Refining a nanobody against a DUF1844 domain protein

The target is a DUF1844 domain-containing protein from a Planctomycetota bacterium, and the sequence used here may be just one domain of it. The binder is a nanobody of 124 residues that engages the target through its three variable loops, CDR1, CDR2 and CDR3. All structures and binding effects described here are computed rather than measured, and they may be mistaken.

Target sequence: MACILPTLLHRASKGVIMSDASSALPEANFLTFCSGLCTQALMQLGEVPFPDSGQRQENLPFARYTIDILCILREKTQGNLTQEERSYLDAAIEDLQTRMAQKQS

Starting nanobody: QVQLQESGGGLVQAGGSLKLSCTASGLSIRIYPMGWFRQIARKKREFVASIGLTGDDTNYLDSVKGRFIISRDDAKNTLYLQMNSLKPEDTAVYYCAAAPGFDGKPKPEDYDYWGQGTQVTVSS

Predicted structure:
């Protein structure tokens, strides 16, 4: 099944749809998917501000959940990742788990 | 805990070259888009270059494009800026910065971690 994001078709004005799709939507691939989850976990760990509020807030149960999802993805994709994808996922999980451990100390 | 440490600055003649390094601790640069900024006294920090998670996602300030090359070595946890054909107008304090995400960003307010800077002085 071919799923094509309508990124280049977003010449539509702002309003009921997202802004310029070429600038608003990432390319649909495993790296951009994982980097979105990693960023979400960092926001939930209070390491970076949430974009809407500009504020840093910890929500450790949600951060734990997001980190667990990344771990599940690593398990389910075992043996099926490019070297670049595996390198990113391993580094992301390690970084996030280290930060989580520091928050729970 | 997160620390970005720049090095490699100094005095150089116009037309010369320098290579700046930014070594990270407390974060893995593999997962952080990064950038270089520069600041001349009493002015706002100016975007110089950025690199996303993929090595081919690089962006440059127009006046440095073709002269400066941003790169990174994930194994050494170090970001680089190769500066060639230096001009007196490149004189500034250079800062490295990091933020989570996928793409490198041109605005300083989008970066969450900053180094303390390294001075580059280009004499005519």
């Amino acid at each position: 099944m071919a799923c094509i994001l309508p990124t280049l078709l977003h010449r539509a004005s702002k309003g009921v749809i997202m802004s310029d799709a070429s600038s608003a939507l990432p390319e649909a691939n495993f790296l951009t998917f994982c980097s979105g989850l990693c960023t979400q976990a960092l926001m939930q760990l209070g390491e970076v501000p949430f974009p809407d509020s500009g504020q840093r807030q910890e929500n450790l149960p949600f951060a734990r959940y997001t980190i667990d999802i990344l771990c599940i993805l690593r398990e389910k994709t075992q043996g099926n990742l490019t070297q670049e994808e595996r390198s990113y996922l391993d580094a992301a999980i390690e970084d996030l788990q280290t930060r989580m451990a520091q928050k729970q100390s | 805990q997160v620390q970005l440490q720049e090095s490699g600055g100094g005095l150089v003649q116009a037309g010369g070259s320098l290579k700046l390094s930014c070594t990270a601790s407390g974060l893995s640069i593999r997962i952080y888009p990064m950038g270089w900024f520069r600041q001349i006294a009493r002015k706002k920090r100016e975007f110089v270059a950025s690199i996303g998670l993929t090595g081919d996602d690089t962006n440059y300030l127009d006046s440095v494009k073709g002269r400066f090359i941003i790169s990174r070595d994930d194994a050494k946890n170090t970001l680089y800026l190769q500066m060639n054909s230096l001009k007196p107008e490149d004189t500034a304090v250079y800062y490295c910065a990091a933020a989570p995400g996928f793409d490198g960003k041109p605005k300083p307010e989008d970066y969450d971690y900053w180094g303390q800077g390294t001075q580059v002085t280009v004499s005519s």

The site is mostly helical. One stretch of the target contributes Leu31, Thr32, Ser35, Thr39 and Leu42, a second runs from Glu84 through Tyr88, Ala91 and Asp95 to Arg99 and Gln102, and a loop adds Glu47, Val48 and Pro49. At the start, the nanobody's CDR1 lies mainly along the second stretch, CDR2 meets Tyr88, and CDR3 covers the first stretch and the loop. Residues are numbered sequentially along each chain, not by an antibody scheme. Each step edits the binder and compares the result with the incumbent, the best design so far.

The first step is Leu53Phe, in CDR2, and predicted binding goes down. Leucine packs against the target's Tyr88, while phenylalanine reaches both Tyr88 and Leu31. The binder's Thr54 also gains contact with target Glu84, but its Phe102 loses target Leu31. The larger ring may be taking a neighbor's place rather than filling empty space. The starting design remains the incumbent.

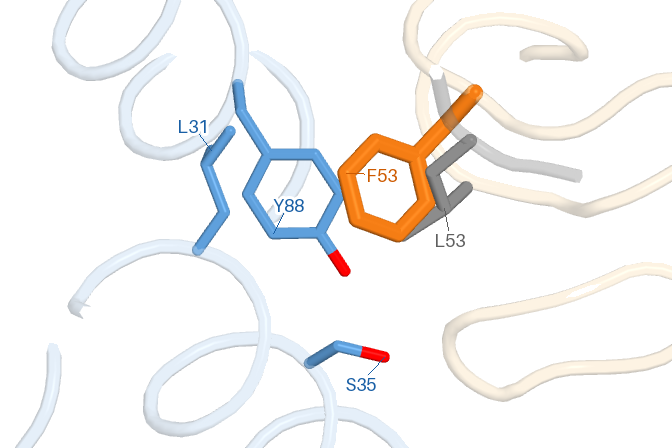
Leu53Phe beside target Leu31, Ser35 and Tyr88, with the old side chain gray, the new one orange and target residues blue. In every panel, a dashed line is a polar contact in that particular model; only those that persist from model to model count as bonds in the text.

The next variant combines Leu53Phe with Gly101Tyr, in CDR3, and is predicted to associate far less readily than the incumbent. The binder's Gly101 normally makes a backbone hydrogen bond to target Thr39, but this variant has no reliably modelled placement on the target. Phe53 alone costs less, which suggests that a bulky ring in place of glycine adds to the damage.

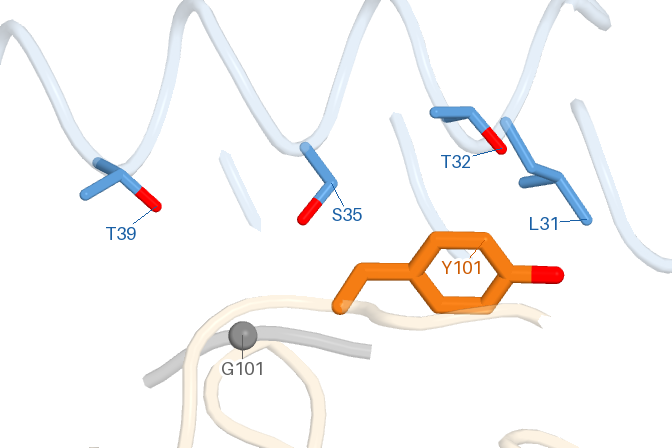
Gly101Tyr with target Leu31, Thr32, Ser35 and Thr39.

With Arg30Asn, in CDR1, the complex is predicted to be about as tight as the incumbent's. Arginine hydrogen bonds to the target's Ser87 and Glu84 backbone and lies against Tyr88 and Ala91. The shorter asparagine keeps no lasting contact, and the nanobody sits differently. The tie therefore compares two arrangements and does not show that arginine is dispensable in the original one. The incumbent stays.

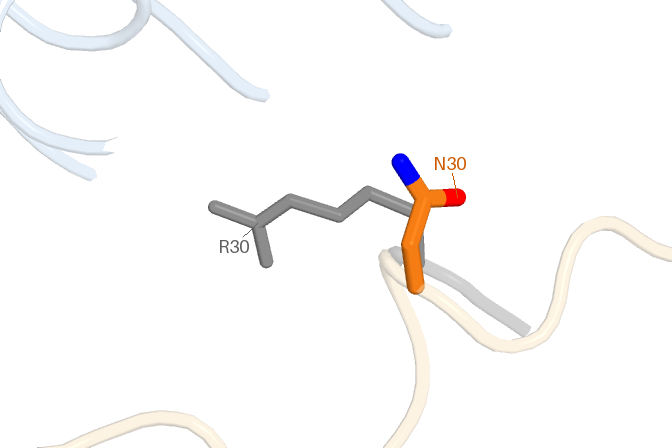
Arg30Asn, with the old binder laid onto the new pose and no target residue close enough to be drawn.

When Leu27Arg and Leu53Asn are made together, predicted binding falls sharply. The binder's Leu27 only grazes target Asp95 and Arg99, and its Leu53 rests on Tyr88. No dependable arrangement emerges for the variant. A positive charge near Arg99 and a polar amide against Tyr88 could each be unfavorable, but this step cannot separate them.

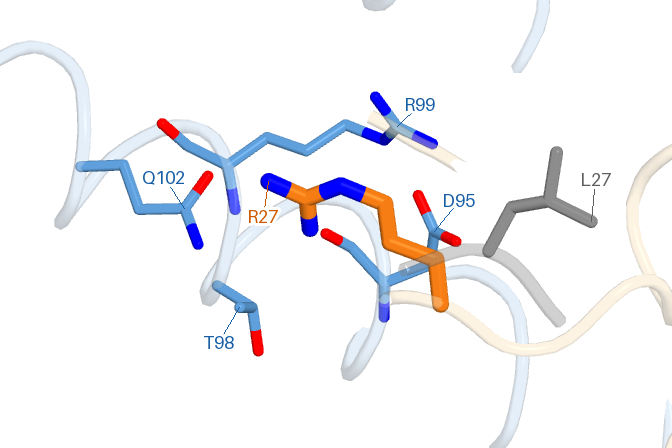
Leu27Arg, laid onto the earlier design's pose, with target Asp95, Thr98, Arg99 and Gln102.

The Leu53Ile variant is predicted to associate more readily than the incumbent. Both side chains pack against target Tyr88, so the contacts do not explain the gain. Isoleucine is the same size as leucine but branches closer to the backbone, which may improve the fit or steady the loop. This variant becomes the incumbent.

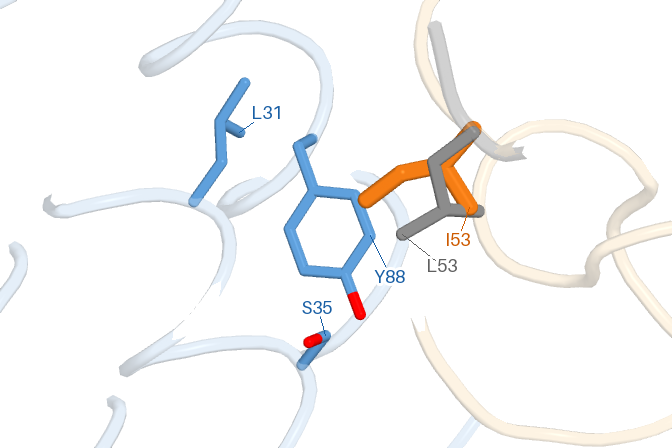
Leu53Ile with target Leu31, Ser35 and Tyr88.

For the binder bearing Tyr32Lys and Tyr113His, the predicted complex is much looser. In the incumbent, Tyr32 of CDR1 packs against target Leu42 and Asp95 and hydrogen bonds to Asp95 and Arg99. Tyr113 of CDR3 bonds to the target's Glu47 backbone and leans on Val48. Tyrosine offers a broad ring and a polar tip at once, and without these two the nanobody cannot be placed with confidence. The share of each edit is unknown.

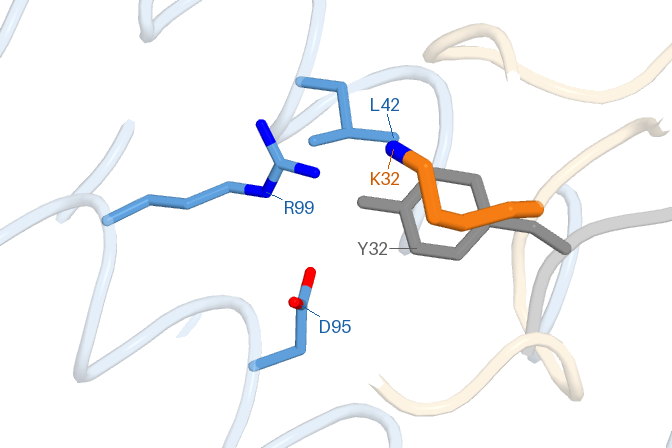
Tyr32Lys with target Leu42, Asp95 and Arg99.

With Asp112Gly, in CDR3, predicted binding stays put. Aspartate sits against target Val48, whereas glycine merely brushes Arg56, and the binder's Tyr113 loses Val48 as well. The acidic side chain appears to contribute little overall, perhaps because a charge is a poor partner for valine. The edit is not kept.

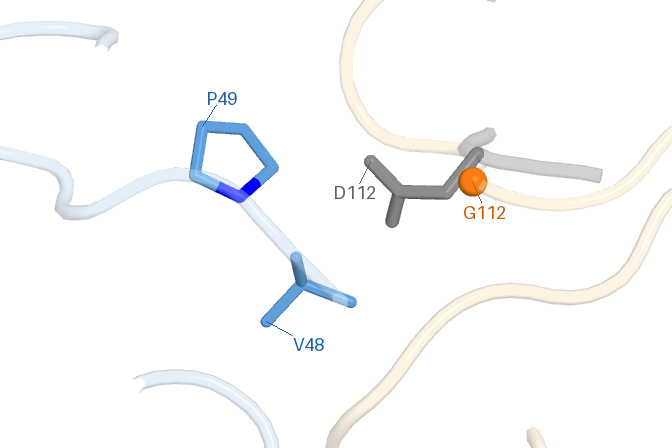
Asp112Gly with target Val48 and Pro49.

The Tyr32Leu variant is expected to associate less readily than the incumbent. Leucine maintains none of tyrosine's contacts with target Leu42, Asp95 and Arg99. Nearby, the binder's Leu27 picks up Asp95, and its Ile31 trades Asp95 for Cys38, but these shifts do not make up the loss. Hydrophobic bulk alone seems insufficient where the reach and hydroxyl of tyrosine serve two charged partners.

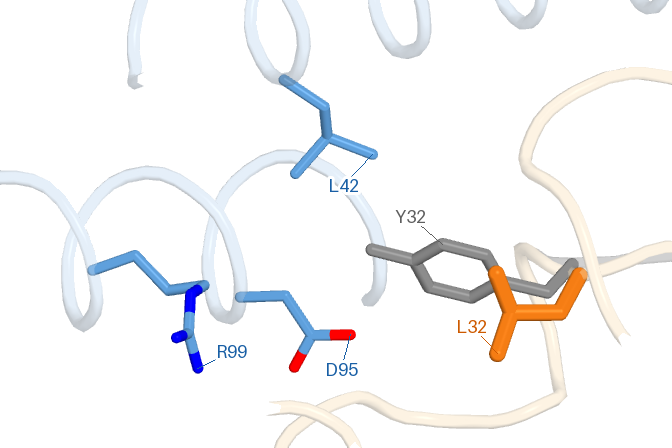
Tyr32Leu with target Leu42, Asp95 and Arg99.

With Arg30Leu and Ile31Leu side by side in CDR1, the complex is predicted to be far looser. The binder's Arg30 supplies hydrogen bonds to target Glu84 and Ser87 that a leucine side chain cannot make, and its Ile31 nestles among Tyr88, Ala91, Ala92 and Asp95. The variant yields no trustworthy pose, so neither edit can be singled out from this pair.

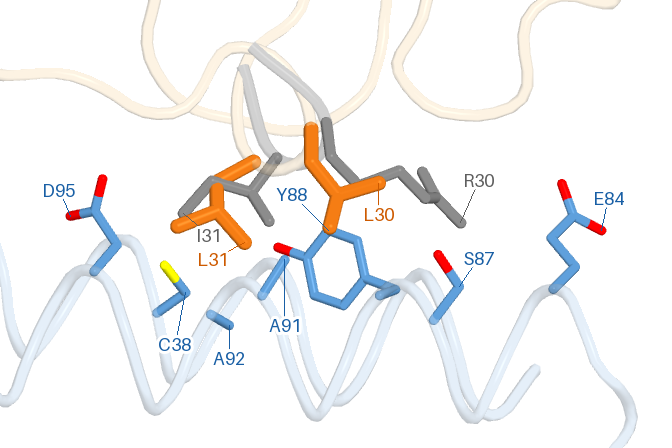
Arg30Leu and Ile31Leu, laid onto the earlier design's pose, with target Cys38, Glu84, Ser87, Tyr88, Ala91, Ala92 and Asp95.

With Ile31Leu alone, predicted binding drops steeply. Leucine touches the same target residues as isoleucine, but the binder's Ser28 loses its backbone hydrogen bond to Asp95. A plausible reading is that the different branching fits this patch poorly and nudges CDR1 off the helix. This edit could account for the previous result by itself, and it shows that a chemically conservative swap need not be a mild one.

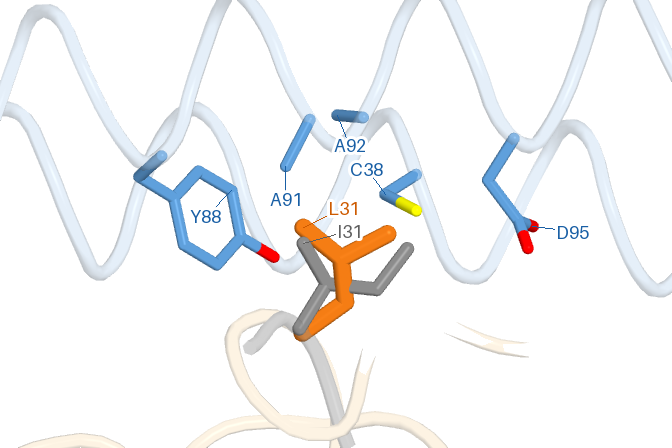
Ile31Leu with target Cys38, Tyr88, Ala91, Ala92 and Asp95.

The variant with Ile53Leu and Thr54Val, both in CDR2, is predicted to associate less readily. Binder position 53 still packs against target Tyr88, and position 54 still only skims Leu31 and Glu84. The contacts offer no explanation, but returning to leucine undoes an earlier gain and may be reason enough. The effect of valine remains unresolved, and Ile53 stays.

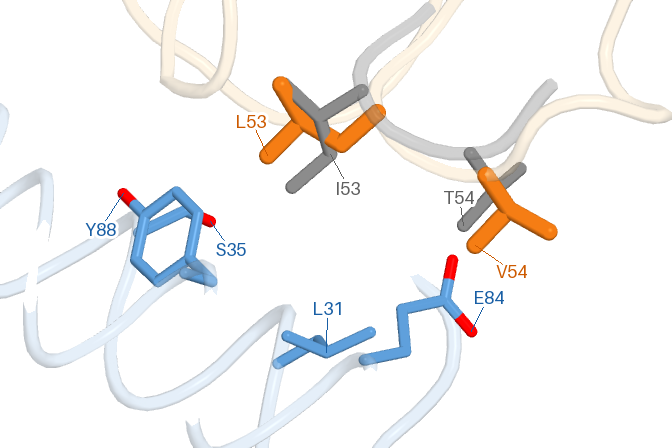
Ile53Leu and Thr54Val with target Leu31, Ser35, Glu84 and Tyr88.

The complex with Gly101Asp is modelled as much looser than the incumbent's. Aspartate comes near the target's His10, Arg11, Lys14 and Thr39 without engaging any of them firmly, despite the positive charges on offer. The backbone hydrogen bond to Thr39 passes to the binder's Pro100, while its Phe102 loses target Leu31 and its Tyr113 loses Val48. Together with the tyrosine variant, this suggests that CDR3 needs the small size or backbone freedom of glycine here.

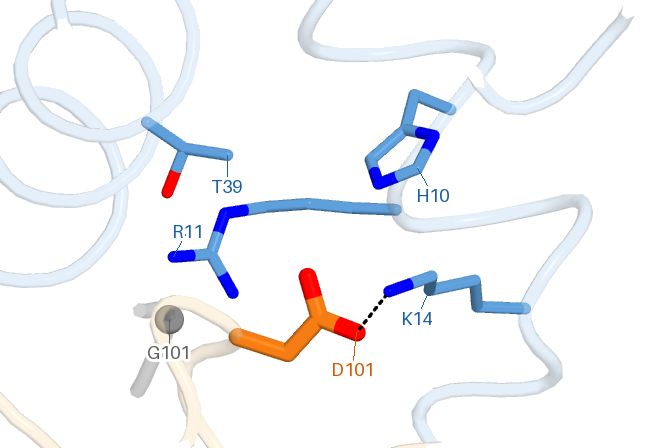
Gly101Asp with target His10, Arg11, Lys14 and Thr39.

With Asp103Glu and Asp112His, both in CDR3, predicted binding goes up. Binder position 103 has no persistent target contact before or after. Histidine at 112 packs against Val48 and Pro49, where aspartate reaches only Val48, although the binder's Tyr113 gives up its own contact with that valine. A flat ring plausibly suits this nonpolar patch better than a carboxylate, but the two edits are not tested apart. Both enter the incumbent, alongside Ile53.

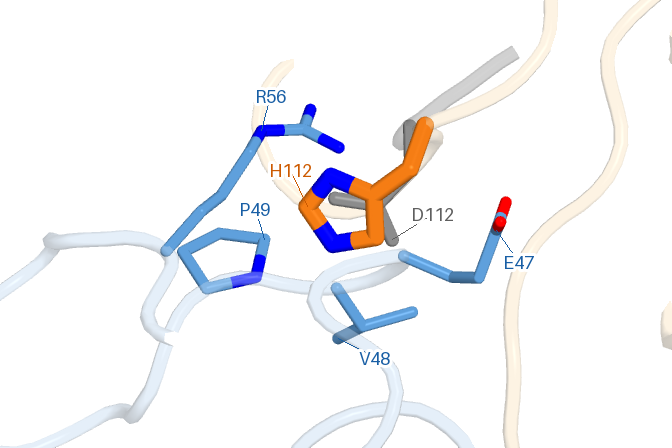
Asp112His with target Glu47, Val48, Pro49 and Arg56.

A binder carrying Gly26Ala and Tyr32Ile is expected to associate far less readily. In this incumbent, Gly26 lies at the fringe of target Asp95 and Arg99, while Tyr32 bonds to both and packs against Leu42. The variant finds no convincing position on the target. Losing the tyrosine is a likely contributor, given the result with leucine, though the alanine may also matter.

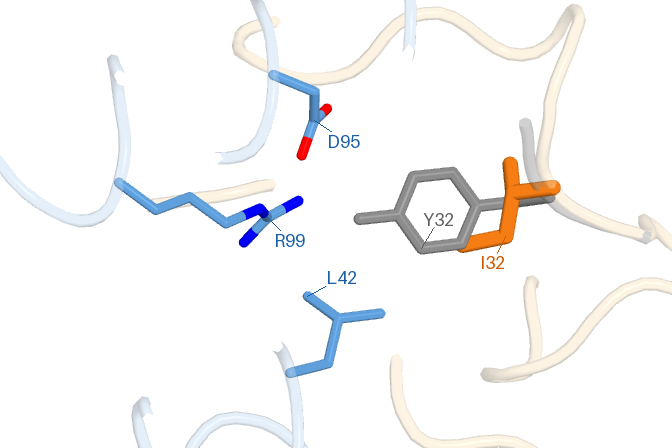
Tyr32Ile, laid onto the earlier design's pose, with target Leu42, Asp95 and Arg99.

With Tyr113Leu, the predicted complex is looser. The tyrosine now hydrogen bonds to target Glu47 and Arg99, linking the loop to the helix, and leucine holds on to nothing. The binder's Phe102 also loses Ser35, and its His112 loses Pro49. The tyrosine thus seems to help seat the rest of CDR3 as well as making its own bonds, and it is retained.

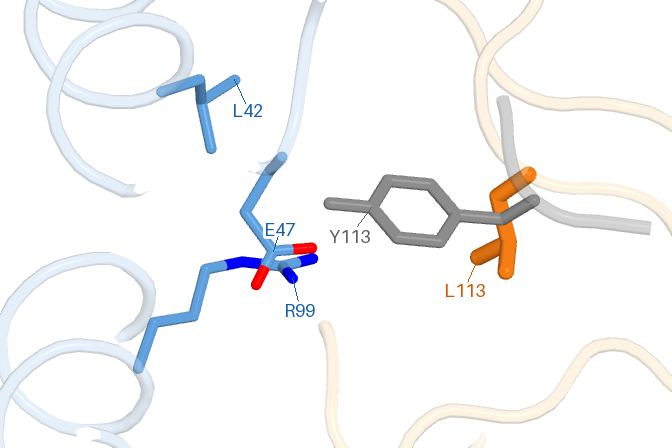
Tyr113Leu with target Leu42, Glu47 and Arg99.

With Ser28Val, in CDR1, predicted binding rises. Serine contributes a backbone hydrogen bond to target Asp95. Valine preserves that bond and adds packing against Ala91, Glu94 and Asp95. Even acidic residues have nonpolar carbons near the backbone, and valine's methyl groups probably cover these along with the alanine. Val28 joins the incumbent.

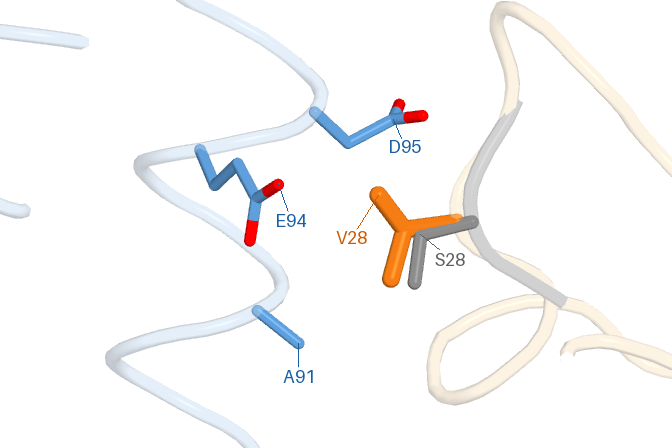
Ser28Val with target Ala91, Glu94 and Asp95.

The variant combining Gly26His in CDR1 with Ala99Gly in CDR3 is predicted to associate far less readily. Binder position 26 makes a backbone hydrogen bond to target Arg99 as either glycine or histidine, and binder position 99 has no stable target contact in either form. The contacts leave the drop unexplained. Both edits change how freely a backbone can bend, so the cause may lie within the nanobody's own loops.

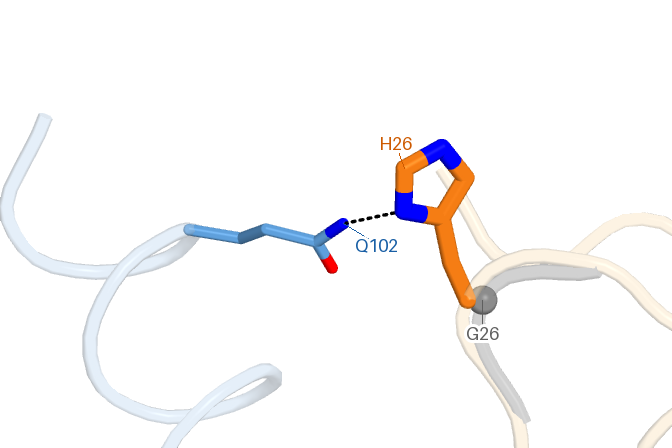
Gly26His with target Gln102.

For Arg30Leu together with Tyr113Lys, the complex is predicted to be far looser. The binder's Arg30 bonds to the target's Glu84 backbone and packs against Tyr88 and Ala91, while its Tyr113 bonds to Glu47 and Arg99. The variant has no credible pose. Lysine could in principle pair with Glu47, but it would also bring a positive charge near Arg99. With polar anchors altered at opposite ends of the site, the loss cannot be assigned to one edit.

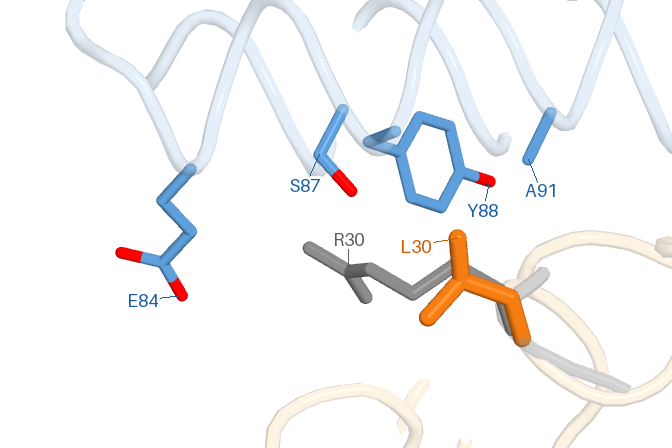
Arg30Leu, laid onto the earlier design's pose, with target Glu84, Ser87, Tyr88 and Ala91.

With Gly26His and Phe102Leu, predicted binding goes up. His26 keeps the backbone bond to target Arg99 and adds a hydrogen bond to Gln102. The binder's Leu102 retains phenylalanine's packing against target Leu31, Thr32 and Ser35 and also reaches Tyr88, although Gly101 loses its bond to Thr39. Either edit, or both, may supply the gain. Since His26 is tolerated here, Ala99Gly becomes the likelier cause of the earlier drop. Both new edits are carried forward.

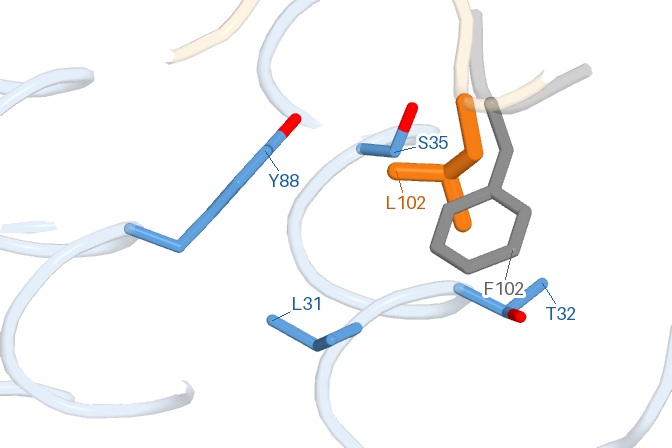
Phe102Leu with target Leu31, Thr32, Ser35 and Tyr88.

This last incumbent is the best design overall. It carries Gly26His, Ser28Val, Leu53Ile, Phe102Leu, Asp103Glu and Asp112His. Its interface is modelled with confidence, and it is predicted to bind far better than the starting nanobody.

Final nanobody: QVQLQESGGGLVQAGGSLKLSCTASHLVIRIYPMGWFRQIARKKREFVASIGITGDDTNYLDSVKGRFIISRDDAKNTLYLQMNSLKPEDTAVYYCAAAPGLEGKPKPEDYHYWGQGTQVTVSS

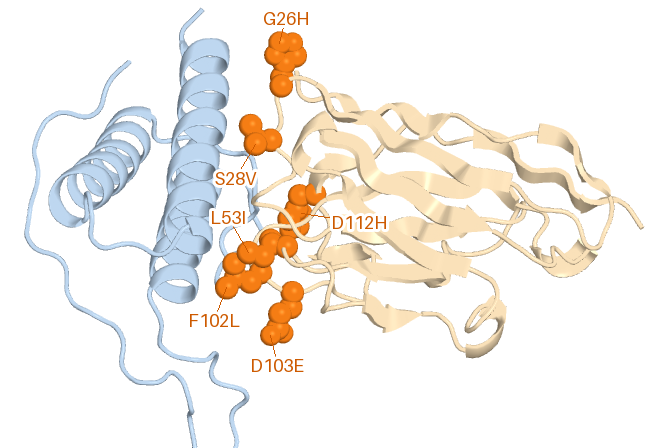
The whole final complex, with the target pale blue, the binder pale orange and the side chains that differ from the start as orange spheres.

For this target, the predictions favor a close fit of medium-sized nonpolar side chains around Tyr88 and the neighboring alanines. On the binder, that means isoleucine rather than leucine at both 31 and 53, and valine at 28. They also favor tyrosine at 32 and 113, where a ring with a hydrogen-bonding tip can address the target's Asp95, Arg99 and Glu47. Arg30 appears to support this pose through target Glu84 and Ser87, although asparagine does about as well in a different one. The best design also has His26 facing target Gln102, Leu102 spanning the two helical stretches and His112 against Val48 and Pro49, though each of these arrives with a second edit and has no separate credit.

The predictions argue against replacing either of those tyrosines with an aliphatic residue, putting phenylalanine at binder position 53, or giving Gly101 a bulky or acidic side chain. The binder's Ala99 is probably best left alone too. Above all, they favor edits that add packing while leaving the backbone hydrogen bonds between CDR1 and the target's Asp95 and Arg99 in place.